Substitutions in a nanobody against a lipid A biosynthesis domain

The target is a lipid A biosynthesis N-terminal domain-containing protein from Pseudomonadota.

Target sequence: MNFISFLSTQIEKGAIFLNELIIVILPFMEPYLLDHPEAIMITIGFGGQALFATRFIIQWISSENAGKSVIPIAFWYFSISGGLVLLTYAIWRQDPVIIAGQSVGVFIYARNLYFIYREKKLENNS

Starting nanobody, numbered sequentially along the chain: QVQLVESGGGLVQTGGSLRLSCAASGRDFDLYAMGWFRQAPGKEREFVSSIGTYTLKPFYANSVKGRFTISRDNAKNTVYLQMNSLKAEDTAVYYCAAIRAFRGHYYVAEEYDYWGQGTQVTVSS

In silico complex, binder last:
């Protein structure tokens, strides 16, 4: 078993746990979850896409308010959150193209947040 | 890649009890929900009980509710069926089976991926 396959198995165990927890909390969901075994991972994937789409909506609203093109800090929080969710989904699917793209993306988003945090720290020390 | 071995069957009088065990071998036992089925001579295989992987939520056929208890020990890769208040109609070969969790209906025998050899349970009056 390679490393990606091992991670995919761990993600699937997590998905099984979450599905079973949903049934404990919301017992009426059991027939649906048994009929649609991949539903939780597909929902997680769509959740990641929704996080990505939200960053552009936030940027659009911020830019309209400012009267110029701006990238608010929330853009990067939604980017890294969506990126991590989609990376989790991609690893579960064992899709090397999407894994590579999301890995690079997550690194870039984290680097941008580091710069924003560093700038904020410098302002507080001045 | 999962192998299942049942044990604990035998002859018991009406009203008696038996405890069946099913030892699983193979990797990632916690990817599988476990089920018990039974088949009486001349009859089709019938669902008895199933148990989930982590929350251990049990499910029972109506004919065994209140009399049978399913349990699972993931550390020992073993599932158990405690059968109490046995009746003559419980006489059958009991099979342990494994299904990939959330990859099918736990009461449908045809959807189970792995099966044990079966253990005979005979209830006499």
């Amino acid at each position: 078993m390679n490393f990606i396959s091992f991670l995919s198995t761990q993600i699937e165990k997590g998905a099984i746990f979450l599905n079973e927890l949903i049934i404990v909390i919301l017992p009426f969901m059991e027939p649906y979850l048994l009929d649609h075994p991949e539903a939780i991972m597909i929902t997680i994937g769509f959740g990641g896409q929704a996080l990505f789409a939200t960053r552009f909506i936030i940027q659009w609203i911020s830019s309209e308010n400012a009267g110029k093109s701006v990238i608010p800090i929330a853009f990067w929080y939604f980017s890294i959150s969506g990126g991590l969710v989609l990376l989790t989904y991609a690893i579960w699917r064992q899709d090397p193209v999407i894994i590579a793209g999301q890995s690079v993306g997550v690194f870039i988003y984290a680097r941008n947040l580091y710069f924003i945090y560093r700038e904020k720290k410098l302002e507080n020390n001045s | 890649q999962v192998q299942l071995v049942e044990s604990g069957g035998g002859l018991v009088q009406t009203g008696g009890s038996l405890r069946l065990s099913c030892a699983a071998s193979g990797r990632d036992f916690d990817l599988y929900a476990m089920g018990w089925f039974r088949q009486a001579p001349g009859k089709e295989r019938e669902f008895v009980s199933s148990i989930g992987t982590y929350t251990l939520k049990p499910f029972y056929a109506n004919s065994v509710k209140g009399r049978f208890t399913i349990s699972r020990d993931n550390a020992k890769n073993t599932v158990y069926l405690q059968m109490n208040s046995l009746k003559a109609e419980d006489t059958a070969v009991y099979y342990c089976a494994a299904i990939r969790a959330f990859r099918g209906h736990y009461y449908v025998a045809e959807e189970y991926d792995y099966w044990g050899q079966g253990t005979q349970v005979t209830v006499s009056s």

All structures and changes in binding described here are computed predictions rather than measurements.

Problem: What happens when the binder's CDR3 takes the substitution Phe102 to Leu?

Solution: The change is predicted to stabilize the complex, and this candidate becomes the reference. Phe102 lies against a broad target patch that includes Ile16, Ile23, Leu33 and Leu34. Leucine keeps Ile16 but turns toward Glu12 and Ala15, while binder Tyr54 and Phe59 gain contacts. A smaller, still hydrophobic side chain may let the loops settle more comfortably.

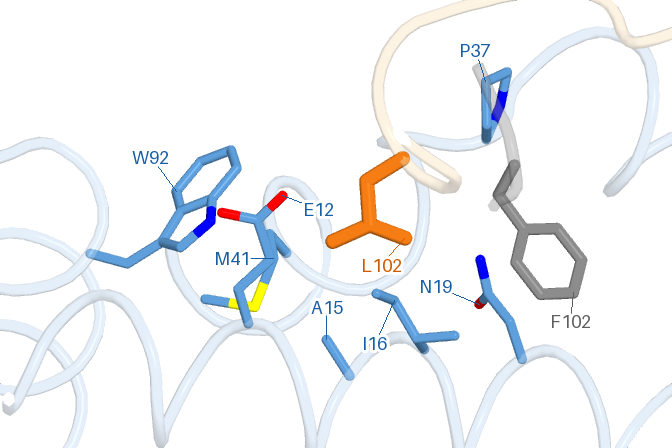
Phe102 to Leu near target Glu12, Ala15 and Ile16, with the old side chain gray, the new one orange and target residues blue. Dashes in these pictures mark polar contacts in a single prediction; the description keeps to bonds found in a majority of the models.

Problem: How does Leu31 to Arg, in CDR1, compare with the reference?

Solution: It underperforms badly in silico. Leu31 rests against Thr9, Glu12 and Lys13 on a target helix, whereas the arginine candidate cannot be placed reliably. A positive charge beside Lys13 could be unwelcome, as could losing a compact nonpolar side chain.

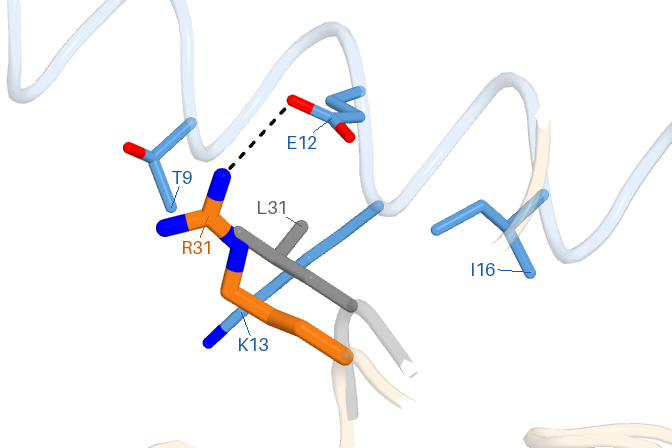
Leu31 to Arg, with target Thr9, Glu12, Lys13 and Ile16.

Problem: And what about Leu31 to Gln?

Solution: This is also predicted to destabilize the complex severely, again leaving the binding arrangement uncertain. Glutamine is neutral, so charge cannot explain both results. The site probably needs a hydrophobic group against the carbon-rich parts of the target's polar side chains.

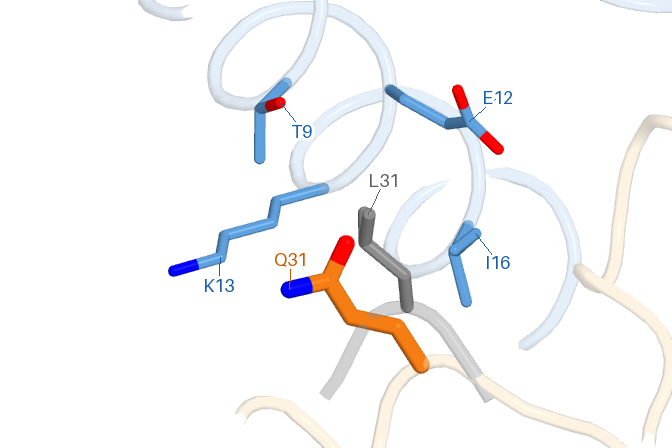
Leu31 to Gln, with target Thr9, Glu12, Lys13 and Ile16.

Problem: What does Asp113 to Ala do in CDR3?

Solution: Predicted stability is essentially unchanged, so the reference stays. Neither residue touches the target consistently, and a lost contact between binder Tyr54 and target Glu20 has little apparent cost.

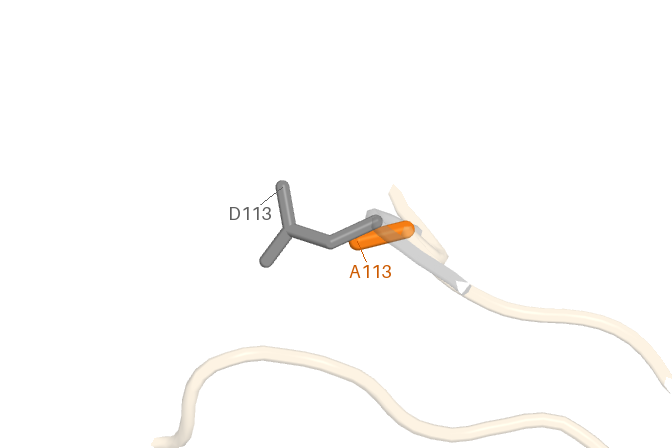
Asp113 to Ala, with no target residue close enough to draw.

Problem: How does Gly104 to Met, also in CDR3, fare?

Solution: The candidate underperforms in silico. Glycine only grazes target Pro37, while methionine reaches Asn19, Ile23 and Leu34. However, binder Arg103 loses its salt bridge to Glu12, and His105 its hydrogen bond to the Asp35 backbone. The added bulk may displace the loop.

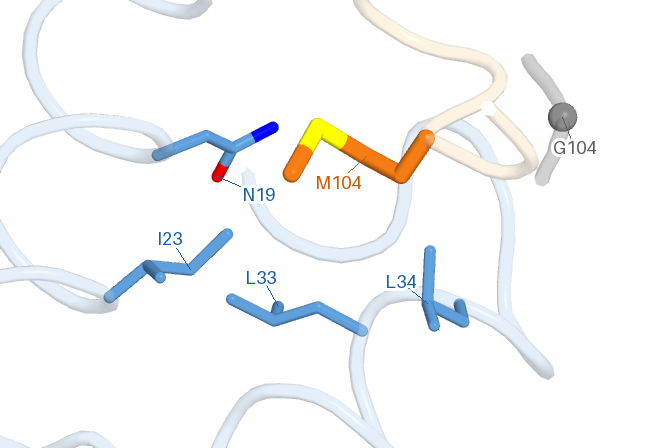
Gly104 to Met near target Asn19, Ile23 and Leu34, with the old binder overlaid on the new pose.

Problem: What follows from Tyr54 to Arg in CDR2?

Solution: The substitution is predicted to destabilize the complex. Tyrosine covers target Ile16, Phe17 and Glu20, and its backbone hydrogen-bonds to Glu20. Arginine retains only Ile16, and binder Thr55 and Phe59 lose contacts too. A flat ring seems to suit this largely hydrophobic helix face better than a flexible, charged chain.

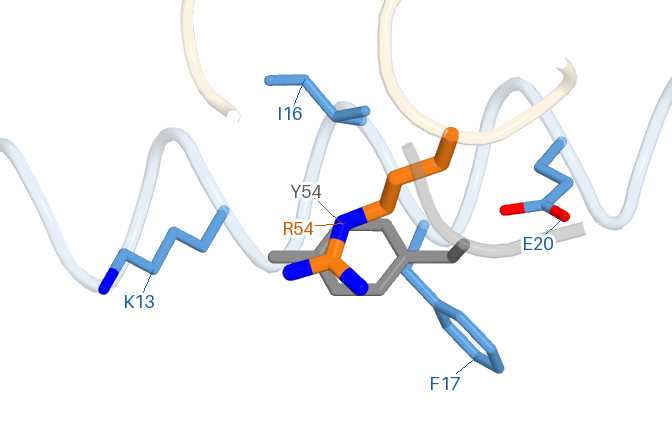
Tyr54 to Arg, with target Lys13, Ile16, Phe17 and Glu20.

Problem: What is the effect of Leu102 to Trp?

Solution: In silico, tryptophan underperforms leucine. It returns to the patch that phenylalanine occupied, leaving target Glu12 and Ala15, while binder His105 loses its hold on Asp35 and Phe59 parts from Leu34. The wider footprint apparently comes at its neighbors' expense.

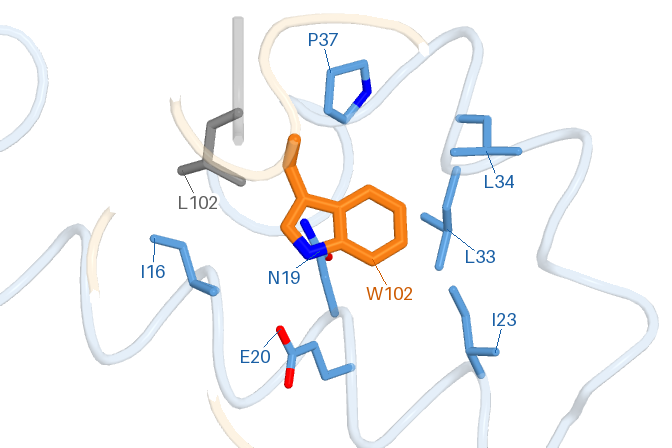
Leu102 to Trp, with target Ile16, Ile23, Leu33, Leu34 and Pro37.

Problem: How do Asp28 to Tyr, Tyr54 to Asp and Gly104 to Phe behave together?

Solution: A large destabilization is predicted, and no dependable model of the complex emerges. The candidate gives up Asp28's salt bridge to target Lys13, puts a negative charge near Glu20 in place of a ring, and crowds position 104. Any of these could be responsible.

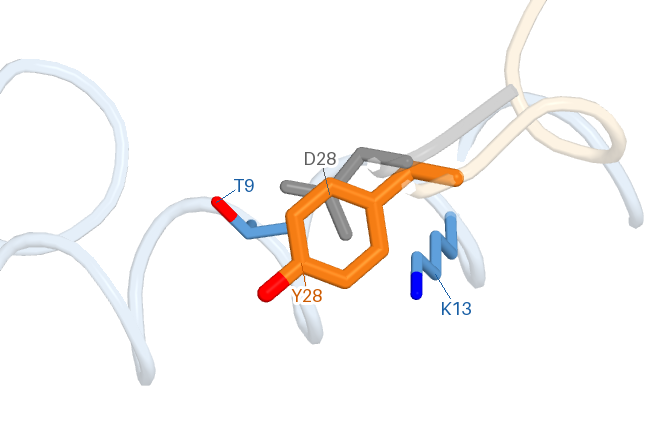
Asp28 to Tyr near target Thr9 and Lys13, with the variant overlaid on the earlier design's pose.

Problem: What comes of combining Asp30 to Ala, Arg100 to Tyr and Tyr107 to Gln?

Solution: This combination underperforms the reference in silico. Ala30 still touches target Lys13 but cannot form a salt bridge, Tyr100 replaces the salt bridge to Glu12 with a hydrogen bond, and Gln107 loses tyrosine's hydrogen bond to Asp35. Removing the charge pairs is a plausible cause, though CDR2 contacts also rearrange.

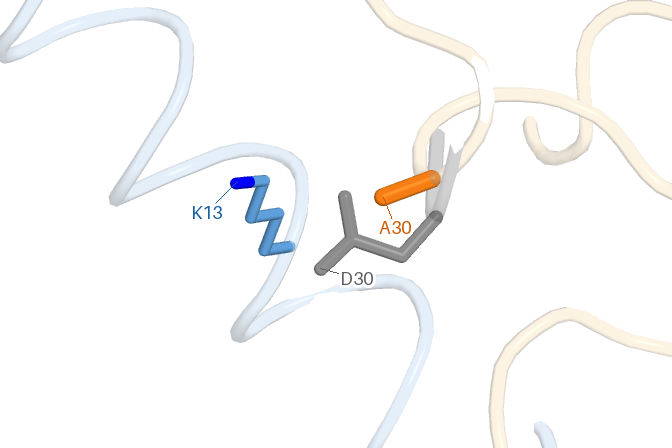
Asp30 to Ala, beside target Lys13.

Problem: Where do Thr53 to His, Ala101 to Phe and Arg103 to Phe lead?

Solution: They are predicted to destabilize the complex greatly, leaving the nanobody's position unresolved. In the reference, Thr53's backbone bonds to target Glu20, Ala101 sits against Ile16, and Arg103 pairs with Glu12 and Glu38. The rings may overcrowd the interface, but their effects cannot be separated.

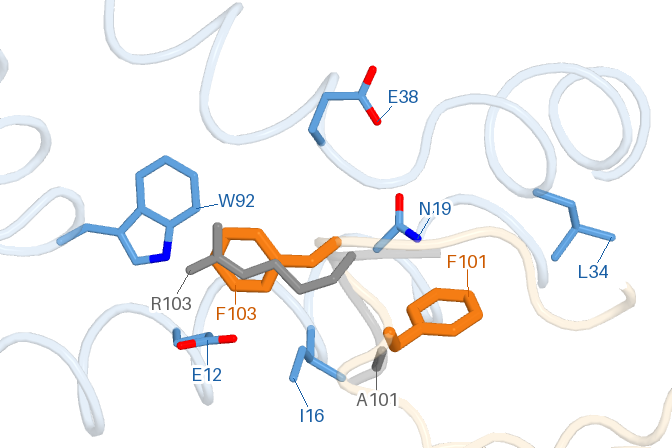
Arg103 to Phe and Ala101 to Phe, with target Glu12, Ile16 and Glu38.

Problem: How does Leu102 to Gln perform?

Solution: The prediction is a less stable complex. Glutamine keeps target Ile16 and hydrogen-bonds to the backbones of Ala15 and Pro37, but gives up leucine's packing against Glu12 and Ala15. Binder Arg103 also loses its salt bridge to Glu12. The new bonds may not repay the cost of taking a polar group out of water.

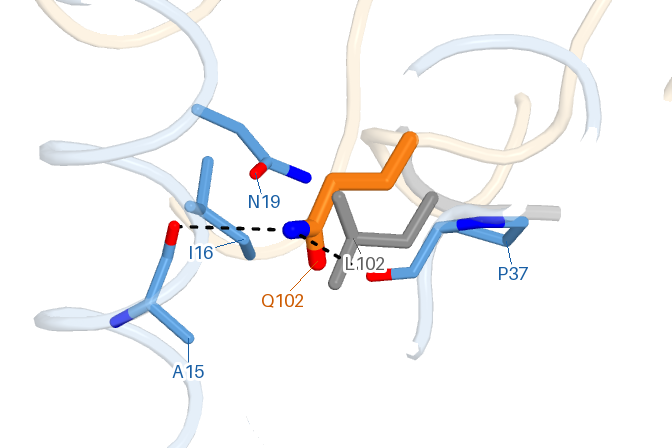
Leu102 to Gln near target Ala15, Ile16 and Pro37, with the old binder overlaid on the new pose.

Problem: What happens with Phe59 to Tyr, Ala101 to Arg and Tyr107 to Gln?

Solution: The candidate performs about level in silico, and the reference is kept. Tyr59 adds a hydrogen bond to target Glu30, Arg101 maintains the Ile16 contact, and both Gln107 and His105 lose hydrogen bonds to Asp35. Gains and losses may cancel.

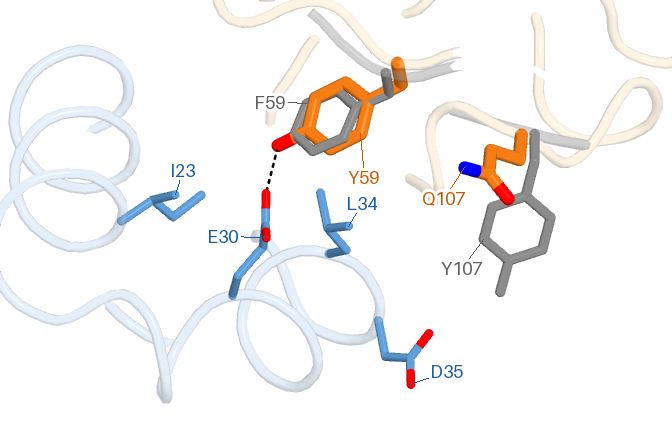
Phe59 to Tyr and Tyr107 to Gln, with target Glu30, Leu34 and Asp35.

Problem: What does His105 to Asn do in CDR3?

Solution: It outperforms the reference in silico and replaces it. Histidine hydrogen-bonds to the backbone of target Asp35. Asparagine also bonds to Asp35 and nestles against Leu34, which binder Tyr107 now reaches too. The compact amide probably fits better, even though Phe59 leaves Leu34 and Arg103 loses its salt bridge to Glu12.

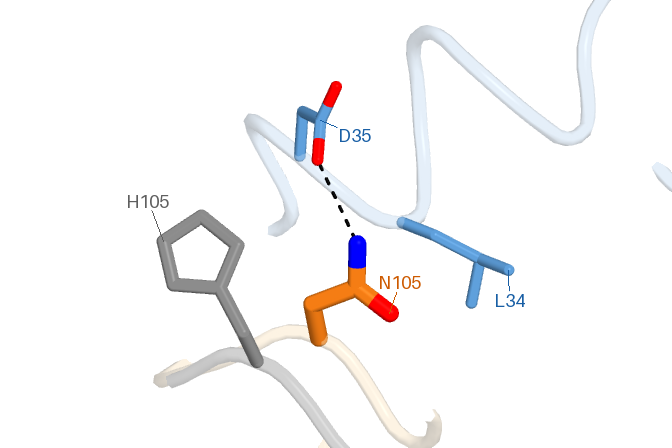
His105 to Asn, with target Leu34 and Asp35.

Problem: How do Leu56 to Trp, Leu102 to Tyr and Arg103 to Tyr compare with this reference?

Solution: Together they are predicted to destabilize the complex. Trp56 and Tyr103, like their predecessors, only skim the target. Tyr102 keeps leucine's contacts, which now include target Trp92, and adds Glu38 and Met41. Binder Lys57 loses a salt bridge to Glu30 and Leu31 leaves Ile16, which may outweigh those additions.

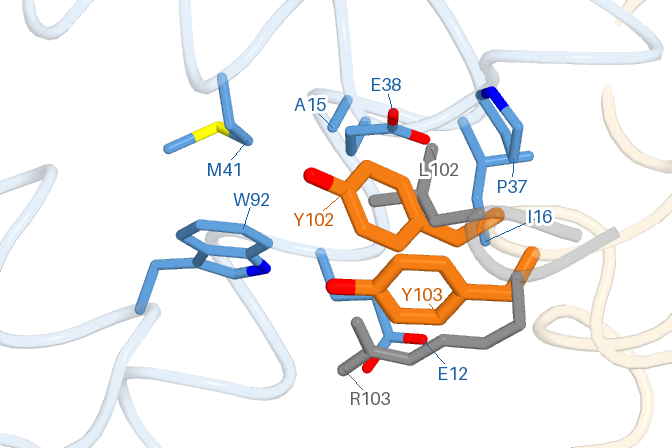
Leu102 to Tyr and Arg103 to Tyr, with target Glu12, Glu38, Met41 and Trp92.

Problem: What results from Thr55 to Gly, Leu102 to Phe and Arg103 to Ser?

Solution: Predicted stability hardly moves, and the reference stands. Gly55 keeps the backbone hydrogen bond to target Glu20 but sheds threonine's side-chain contacts, Phe102 resumes its original patch, and Ser103 stays peripheral. New contacts from binder Tyr54 and Leu56 may offset losses at Leu31 and Lys57, so the cost of phenylalanine seems to depend on context.

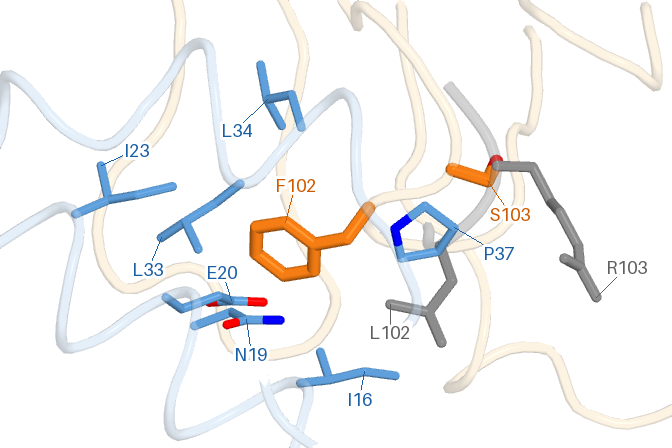
Leu102 to Phe and Arg103 to Ser near target Ile16, Ile23 and Leu34, with the old binder overlaid on the new pose.

Problem: What do Gly52 to Val, Tyr107 to Leu and Val108 to Ile do together?

Solution: They are predicted to stabilize the complex, making this candidate the reference. Val52, in CDR2, presses against target Glu20, which glycine only brushed. In CDR3, Leu107 preserves the Leu34 contact, while position 108 has no lasting contact before or after. Binder Leu102 gains Pro37, though Leu31 leaves Ile16 and Thr55 leaves Val24. Filling the space beside Glu20 may help, but no substitution can be credited alone.

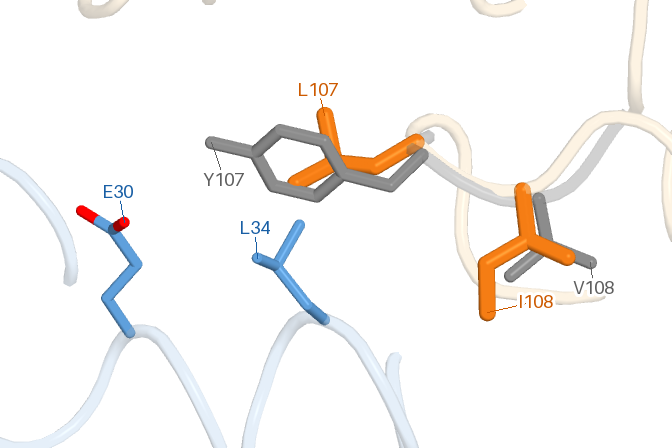
Tyr107 to Leu and Val108 to Ile, with target Glu30 and Leu34.

That candidate is the best overall, carrying Gly52 to Val, Phe102 to Leu, His105 to Asn, Tyr107 to Leu and Val108 to Ile. It far outperforms the starting nanobody in silico, although its modelled interface is only moderately certain.

Final sequence: QVQLVESGGGLVQTGGSLRLSCAASGRDFDLYAMGWFRQAPGKEREFVSSIVTYTLKPFYANSVKGRFTISRDNAKNTVYLQMNSLKAEDTAVYYCAAIRALRGNYLIAEEYDYWGQGTQVTVSS

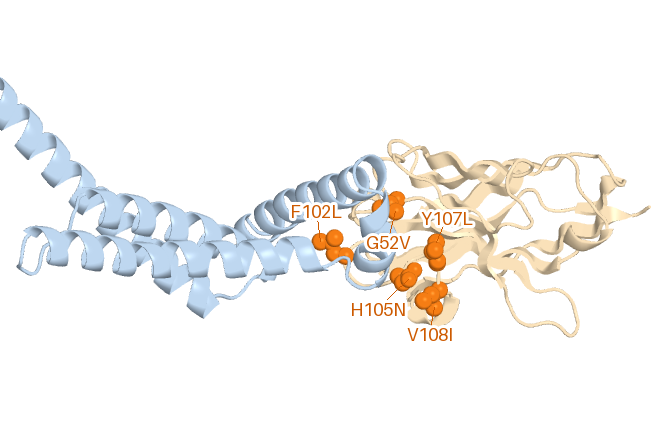
The whole final complex, with the target pale blue, the binder pale orange and side chains that differ from the start as orange spheres.

For this target, the predictions favor hydrophobic contact along the helix running from Thr9 to Val24. The binder supplies leucine at 31 against Thr9, Glu12 and Lys13, an aromatic ring at 54 over Ile16 and Phe17, and leucine at 102 among Ile16, Pro37 and Trp92. The CDR2 backbone from 53 to 56 hydrogen-bonds to target Glu20, with Val52 alongside.

Around target Leu34, the favored design places Phe59, Tyr106 and Leu107, plus a compact amide at 105 that bonds to Asp35. Binder Asp30, Lys57 and Arg100 pair with target Lys13, Glu30 and Glu12 respectively, though none was tested alone. The predictions argue against polar replacements for Leu31 or Leu102, charge at 54, bulk at 104 and, in most settings, large rings at 102.